The target is kinesin light chain from Rotaria, possibly just one domain of it.

Target sequence: MALVIFQKHRPLDHPDLGIAHNSIGSVYGSLGEHDLAMEHFNLSLKIYKKSLPPEHPHVAMTLENMGLAHEDNDDLEQALVFYKKAASIFRHCLPLTHPRVIEIESDVQRILSSLK

Starting minibinder: MSEKEKRFKRRLARIAEKLLEVGEDEEPEDEEEEAAFAALEERFEEFVELMKSTLFLKDEDLPEDYEEKYEKFIDKADELIEKYDKLKKKK

A model of the two together, with the target as the first chain:
């Protein structure tokens, strides 16, 4: 992977690097390491901006993970911001009946209820 | 989450970070470094495939052998990273 990325695709442009950072961020998020998680999620998004369309499902998944990280950190208002961004992208690239769209919309409603 | 699970996740994250750092290093200077680079590249590809296969699964939906697969990945990657670091230090 490193050699292939280095010689065929620049490391910063390869979407697999975005997947790697997103995954590392998710792991740190599950460990309660909020700042480390966000650092990796932001790196993932930077890579995706260079290698993927802005309304790509991978972008939405990283935004959703950022929402989850903020929710776990009890930052419910910020969690809502990221969940809404993810939902907007999923609605753009998936049918409204798609399970993923239904699931993220449920997450948005859950946070809204918690903020009441 | 158990202390064992936390330690496992910390090891996984650190290995993946190291593989990303190696991928940003200068090109190999000789055949021995090139072989070590290639072996780590295979580990990074394995990491990505493991992540893709489990990325959207809930813990209860993970394959029975996912922990064994991750442990094998971590052990192989640790060994190869150690070899690579020694090669870069010797010159």
């Amino acid at each position: 992977m490193a050699l292939v990325i280095f010689q065929k695709h620049r490391p910063l442009d390869h979407p697999d690097l975005g997947i790697a950072h997103n995954s590392i961020g998710s792991v740190y998020g599950s460990l309660g390491e909020h700042d480390l998680a966000m650092e990796h999620f932001n790196l993932s998004l930077k890579i995706y901006k260079k290698s993927l369309p802005p309304e790509h499902p991978h972008v939405a998944m990283t935004l959703e993970n950022m929402g989850l990280a903020h929710e776990d950190n009890d930052d419910l208002e910020q969690a809502l911001v990221f969940y809404k961004k993810a939902a907007s992208i999923f609605r753009h690239c998936l049918p409204l009946t798609h399970p993923r769209v239904i699931e993220i919309e449920s997450d948005v409603q859950r946070i809204l209820s918690s903020l009441k | 989450m158990s202390e064992k699970e936390k330690r496992f996740k910390r090891r996984l994250a650190r290995i993946a970070e190291k593989l990303l750092e190696v991928g940003e290093d200068e090109e190999p200077e000789d055949e021995e470094e090139e072989a070590a680079f290639a072996a780590l590249e295979e580990r990074f590809e394995e990491f990505v495939e493991l992540m893709k296969s489990t990325l959207f699964l809930k813990d209860e939906d993970l394959p029975e052998d996912y922990e064994e697969k991750y442990e094998k990945f971590i052990d192989k990657a640790d060994e190869l990273i150690e070899k690579y670091d020694k090669l870069k230090k010797k010159k």

All structures and changes in binding described here were computed, and none was measured.

Next to the starting design, the E27→L/E41→V/F44→R mutant was predicted to bind about equally well. On helix 2, F44 had rested against target L17 and A20, whereas the arginine hydrogen-bonded to the backbone of target R10. The pose shifted, and V41 met target I5 and H9, while loop residue 27 made no steady contact either way. Gains may have offset losses, and the starting design remained the incumbent.

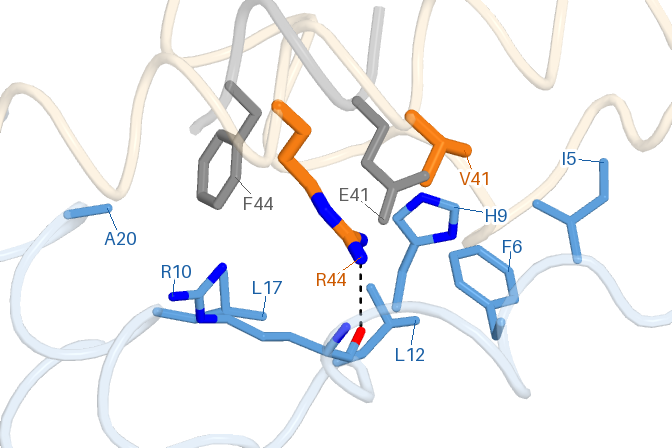
E41→V and F44→R near target I5, H9, R10, L17 and A20, with old side chains in gray, new ones in orange and target residues in blue. Here and below, any dashes link polar atoms that lie close in one sampled model; only those that persist from model to model count as bonds in the text.

The predicted affinity with V48→P trailed the incumbent's by a wide margin. The valine had leaned on target D16, and the proline held no steady contact. The binder moved, its F44 leaving target L17 and its K9 leaving target V27 and S30. Proline cannot donate a backbone hydrogen bond, so it probably disturbed helix 2.

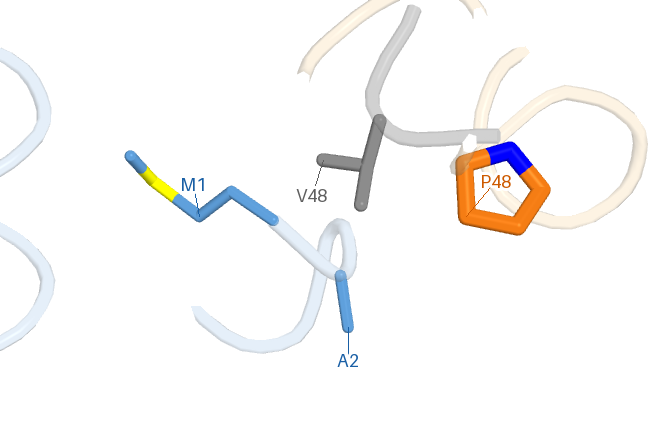
V48→P near target M1 and A2, with the old binder laid onto the new pose.

The sequence containing M1→F/G23→Q/F44→Y bound far more loosely in the prediction. Binder M1 had touched target L31, G23 had grazed target F6, and F44 had covered target L17 and A20. The mutant could not be placed on the target with confidence, so there were no new contacts to explain the drop or single out a mutation.

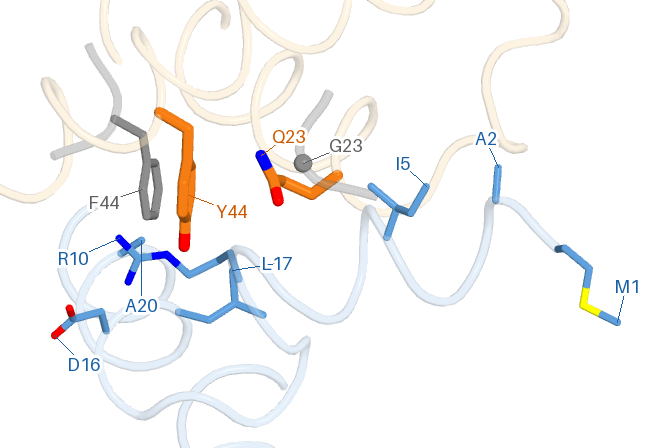
F44→Y and G23→Q, shown with target residues including I5, D16, L17 and A20.

With M51→L in place, the binder was expected to bind about the same. On helix 2, the methionine had sat against target S23, and leucine kept that contact while adding target I19. Either medium-sized hydrophobic side chain seemed to serve, and M51 stayed.

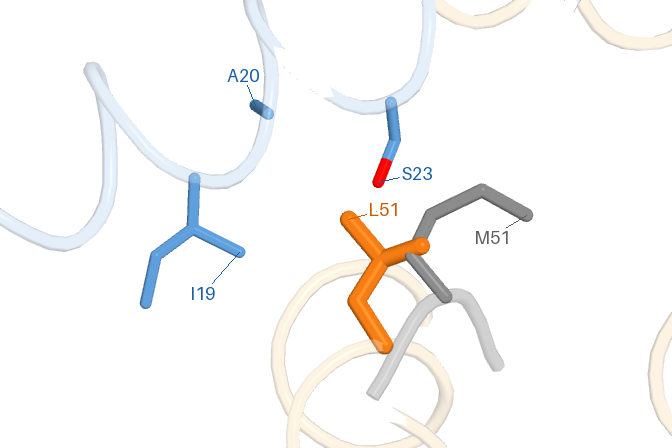
M51→L beside target I19, A20 and S23.

Compared with the incumbent, L12→F/G23→L/F56→W was predicted to bind better. In the loop after helix 2, F56 had reached only target M61, but tryptophan spread across target P57, M61, F90 and R100. Its larger ring system plausibly suited that broad, mostly nonpolar patch. On helix 1, F12 settled onto target V27, which leucine had only brushed. L23 made no steady contact, although leucine generally favors a helix more than glycine does. The credit could not be divided, and all three were carried forward in the new incumbent.

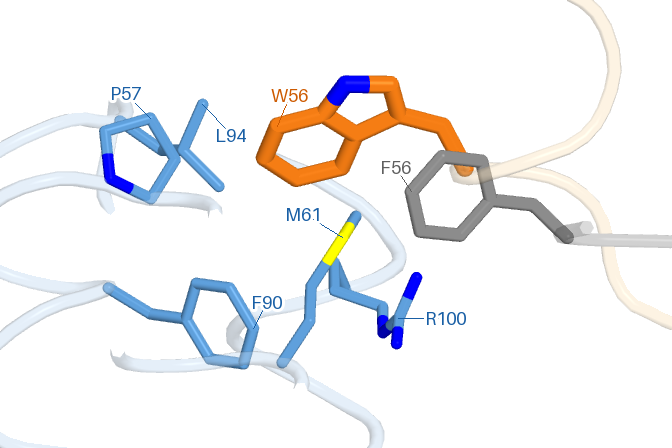
F56→W among target P57, M61, F90, L94 and R100.

The computed affinity conferred by K6→R/L20→I/L55→M exceeded the incumbent's. On helix 1, R6 kept the lysine's contact with target L31 and added a hydrogen bond to its backbone. Residue 20 traded target A20, H21 and I24 for target L17. In the loop, M55 touched target H58 as well as the M61 that leucine had reached. The extra hydrogen bond and methionine's flexible reach may both have helped, though neither was tested alone. This mutant became the incumbent.

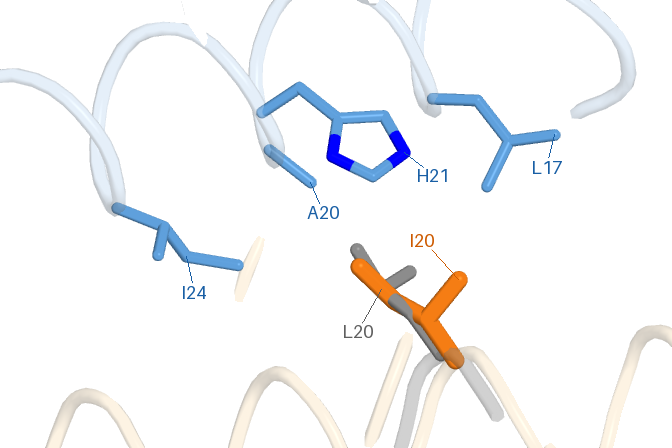
L20→I near target L17, A20, H21 and I24.

The mutant carrying A13→V/E34→V/F37→L bound with roughly unchanged tightness in the model. On helix 1, A13 had touched target Y28, and valine added target I24 and V27. On helix 2, V34 found target F6 where glutamate had no steady partner, and L37 met target H9 where phenylalanine had skimmed target Q7. The added contacts brought no clear predicted benefit, and none of these mutations was kept.

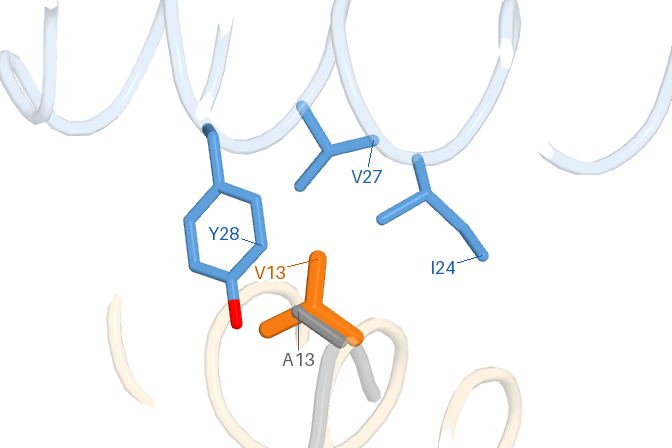
A13→V facing target I24, V27 and Y28.

With E17→D/E27→L/E41→D, the binder was expected to bind worse. E17, on helix 1, had lain against target I24, Y28 and H40 and hydrogen-bonded to the latter two. Aspartate, one carbon shorter, retained only the bond to Y28, and binder R6 also lost its packing against target L31. Meanwhile L27 gained target Q7 and K8, and D41 touched target H9 and formed a salt bridge with target R10. The lost reach at position 17 was a likely cause, though it was not isolated.

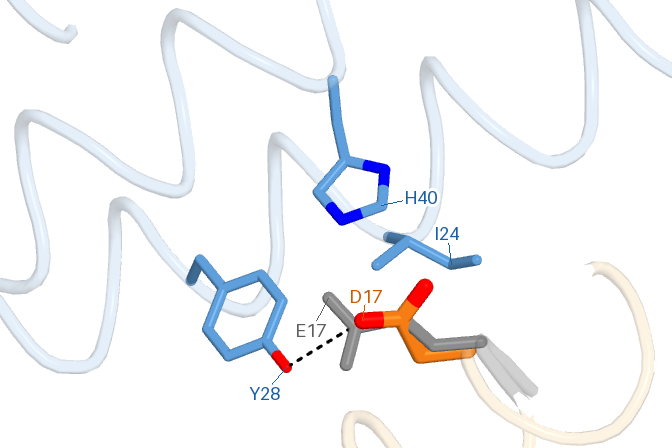
E17→D beside target I24, Y28 and H40.

Next to the incumbent, the E34→R mutant was predicted to bind about as well. Neither side chain held a steady contact with the target, which probably explains why reversing this helix 2 charge mattered so little. E34 was retained.

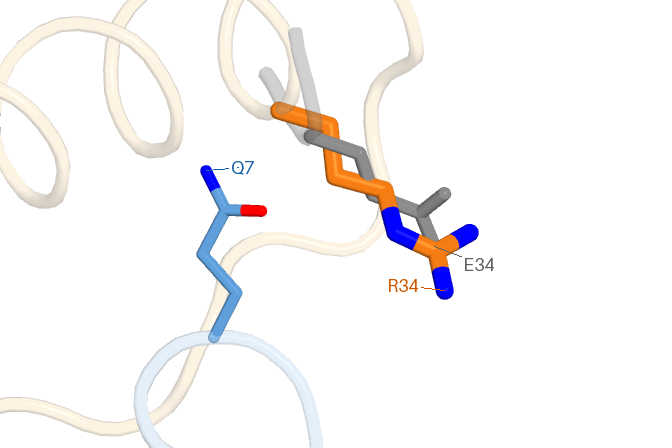
E34→R, shown with target Q7.

The modelled affinity with A16→F/E17→L/E41→L fell short of the incumbent's. Binder L17 still lay against target I24 and H40, but it could not hydrogen-bond and no longer touched target Y28. F16 added target A20 to alanine's contact with target I24, while binder F47 lost A20, perhaps crowded out by the new ring. L41 picked up target L12. Both mutants that replaced E17 thus fared worse, suggesting that its length and carboxylate mattered together, although other mutations came along each time.

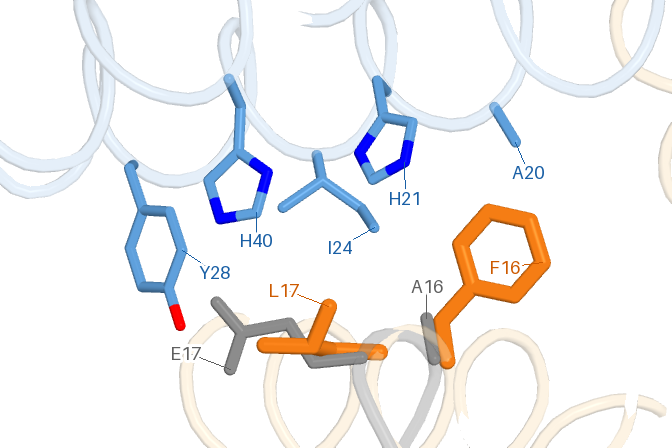
E17→L and A16→F near target A20, H21, I24, Y28 and H40.

The sequence containing I20→N was computed to bind more loosely. Isoleucine had nestled against target L17, whereas asparagine only grazed target L17, A20, H21 and I24. Binder E24 gained a contact with target L17 and a hydrogen bond to target H21, evidently without making up the difference. A polar amide was probably a poor match for this largely hydrophobic surface, which had accepted both leucine and isoleucine.

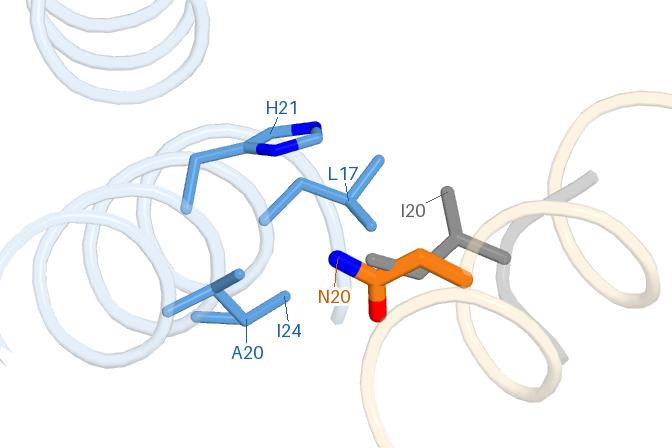
I20→N among target L17, A20, H21 and I24.

With E34→D in place, predicted binding was about the same. Aspartate, like glutamate, had no steady partner on the target. Together with the arginine result, this suggested that position 34 contributed little to the interface, and the incumbent stood.

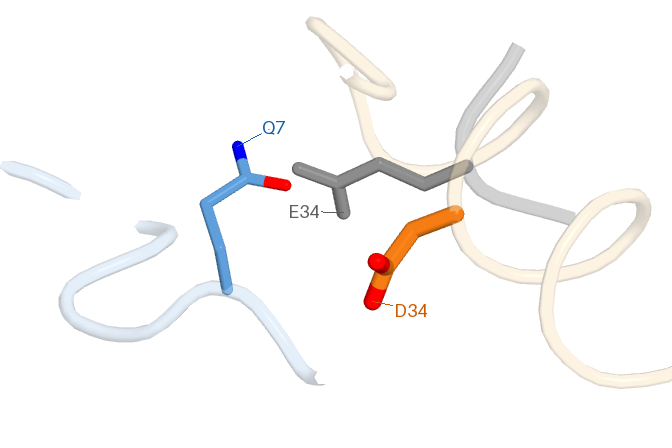
E34→D, shown with target Q7.

Set against the incumbent, K58→S was also predicted to bind about equally well. This loop lysine had formed a salt bridge with target E103, which serine could not replace, and binder F44 lost its contact with target D16. Salt bridges exposed to water often contribute little, which may have been the case here. K58 stayed.

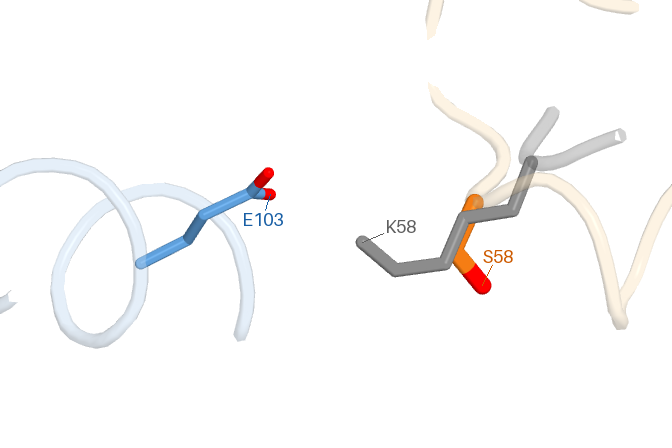
K58→S near target E103.

The expected affinity with A13→K trailed the incumbent's. Alanine had touched target Y28, and lysine stretched over target V27, Y28 and L31. However, binder M1 and R6 both lost their packing against target L31. Since valine had seemed tolerable here, the likely trouble was a long, charged side chain lying on a hydrophobic patch and displacing its neighbors.

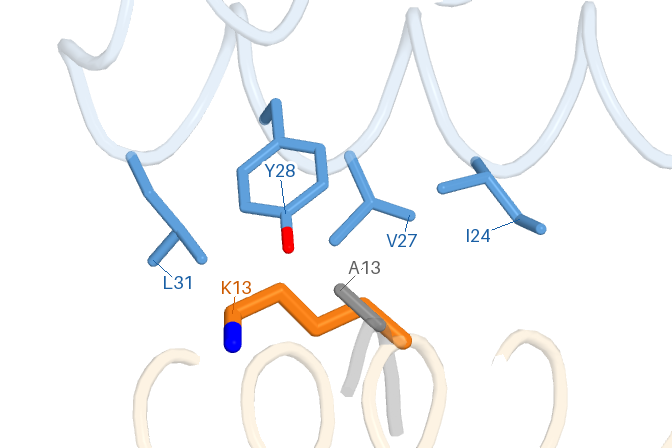
A13→K facing target I24, V27, Y28 and L31.

The mutant carrying E27→V/E41→D/F44→E bound more loosely in the prediction. F44 had covered target D16, L17 and A20, but glutamate made only glancing contact with target R10 and L17. D41 touched target F6, and residue 27 remained without a steady partner. Losing the ring and placing an acid near target D16 may have been costly. Still, the mutations were not separated, and the earlier mutant with arginine at 44 had held level in a shifted pose, so the ring was not always essential.

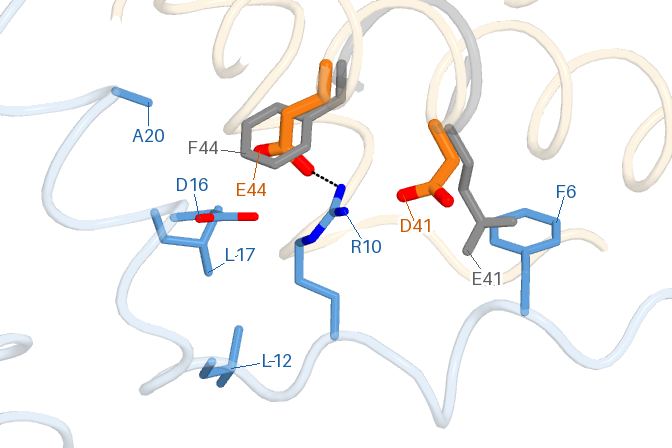
F44→E and E41→D near target F6, R10, D16, L17 and A20.

With F47→M in place, the binder was expected to bind better. On helix 2, the phenylalanine had pressed on target A20. Methionine only skimmed it, and nearby binder M51 gained a contact with A20. A slimmer, more flexible side chain may have let the helix settle more comfortably, though the contacts alone did not make the reason clear. The mutation was kept.

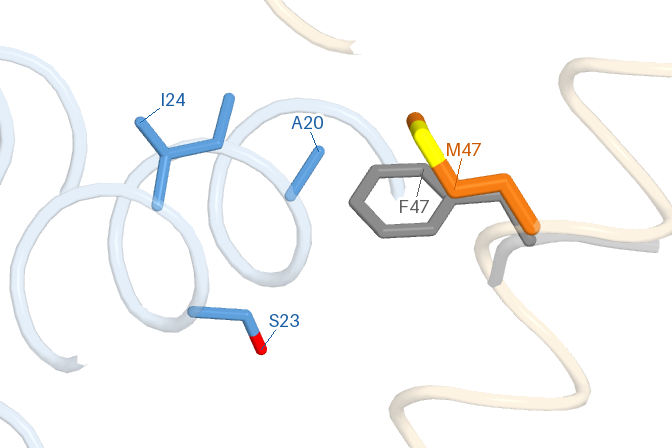
F47→M beside target A20, S23 and I24.

That mutant was the best overall, combining K6→R, L12→F, L20→I, G23→L, F47→M, L55→M and F56→W. It was predicted to bind far better than the starting design, with a confidently modelled interface.

Final sequence: MSEKERRFKRRFARIAEKLIEVLEDEEPEDEEEEAAFAALEERFEEMVELMKSTMWLKDEDLPEDYEEKYEKFIDKADELIEKYDKLKKKK

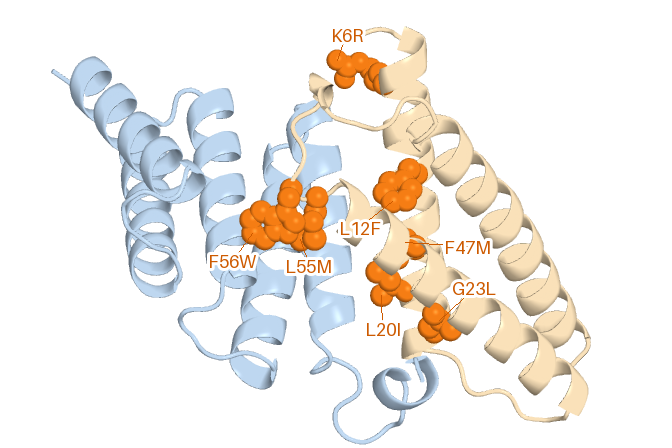
The whole final complex, with the target in pale blue, the binder in pale orange and the side chains that differ from the start as orange spheres.

Taken together, the predictions favored hydrophobic cover along the target's helical stretch from L17 to L31. On binder helix 1, that meant an aliphatic residue at 20 against target L17, small residues at 13 and 16 against target Y28 and I24, and, in the best design, F12 on target V27. Helix 2 supplied F44 over target L17 and A20, V48 against target D16, and methionine at 47 and 51, with leucine an apparent equal at 51. In the following loop, the favored combination put M55 on target I19 and M61, and the large aromatic W56 on target P57, M61, F90 and R100.

The favored polar contacts included binder E17, long enough to hydrogen-bond to both target Y28 and H40, and R6, bonded to the backbone of target L31. The best design also retained K9 with target S30, R10 with target E33 and K52 with target D16, although those binder residues were never varied. Charge at binder positions 34 and 58 seemed to matter little.

The predictions argued most directly against proline at 48, asparagine at 20 and lysine at 13. With less certainty, because the mutations came in groups, they also disfavored shortening E17 or making it hydrophobic, adding bulk at 16 and putting an acid at 44. Extra contacts alone did not reliably improve predicted binding, particularly when a neighboring residue lost its own.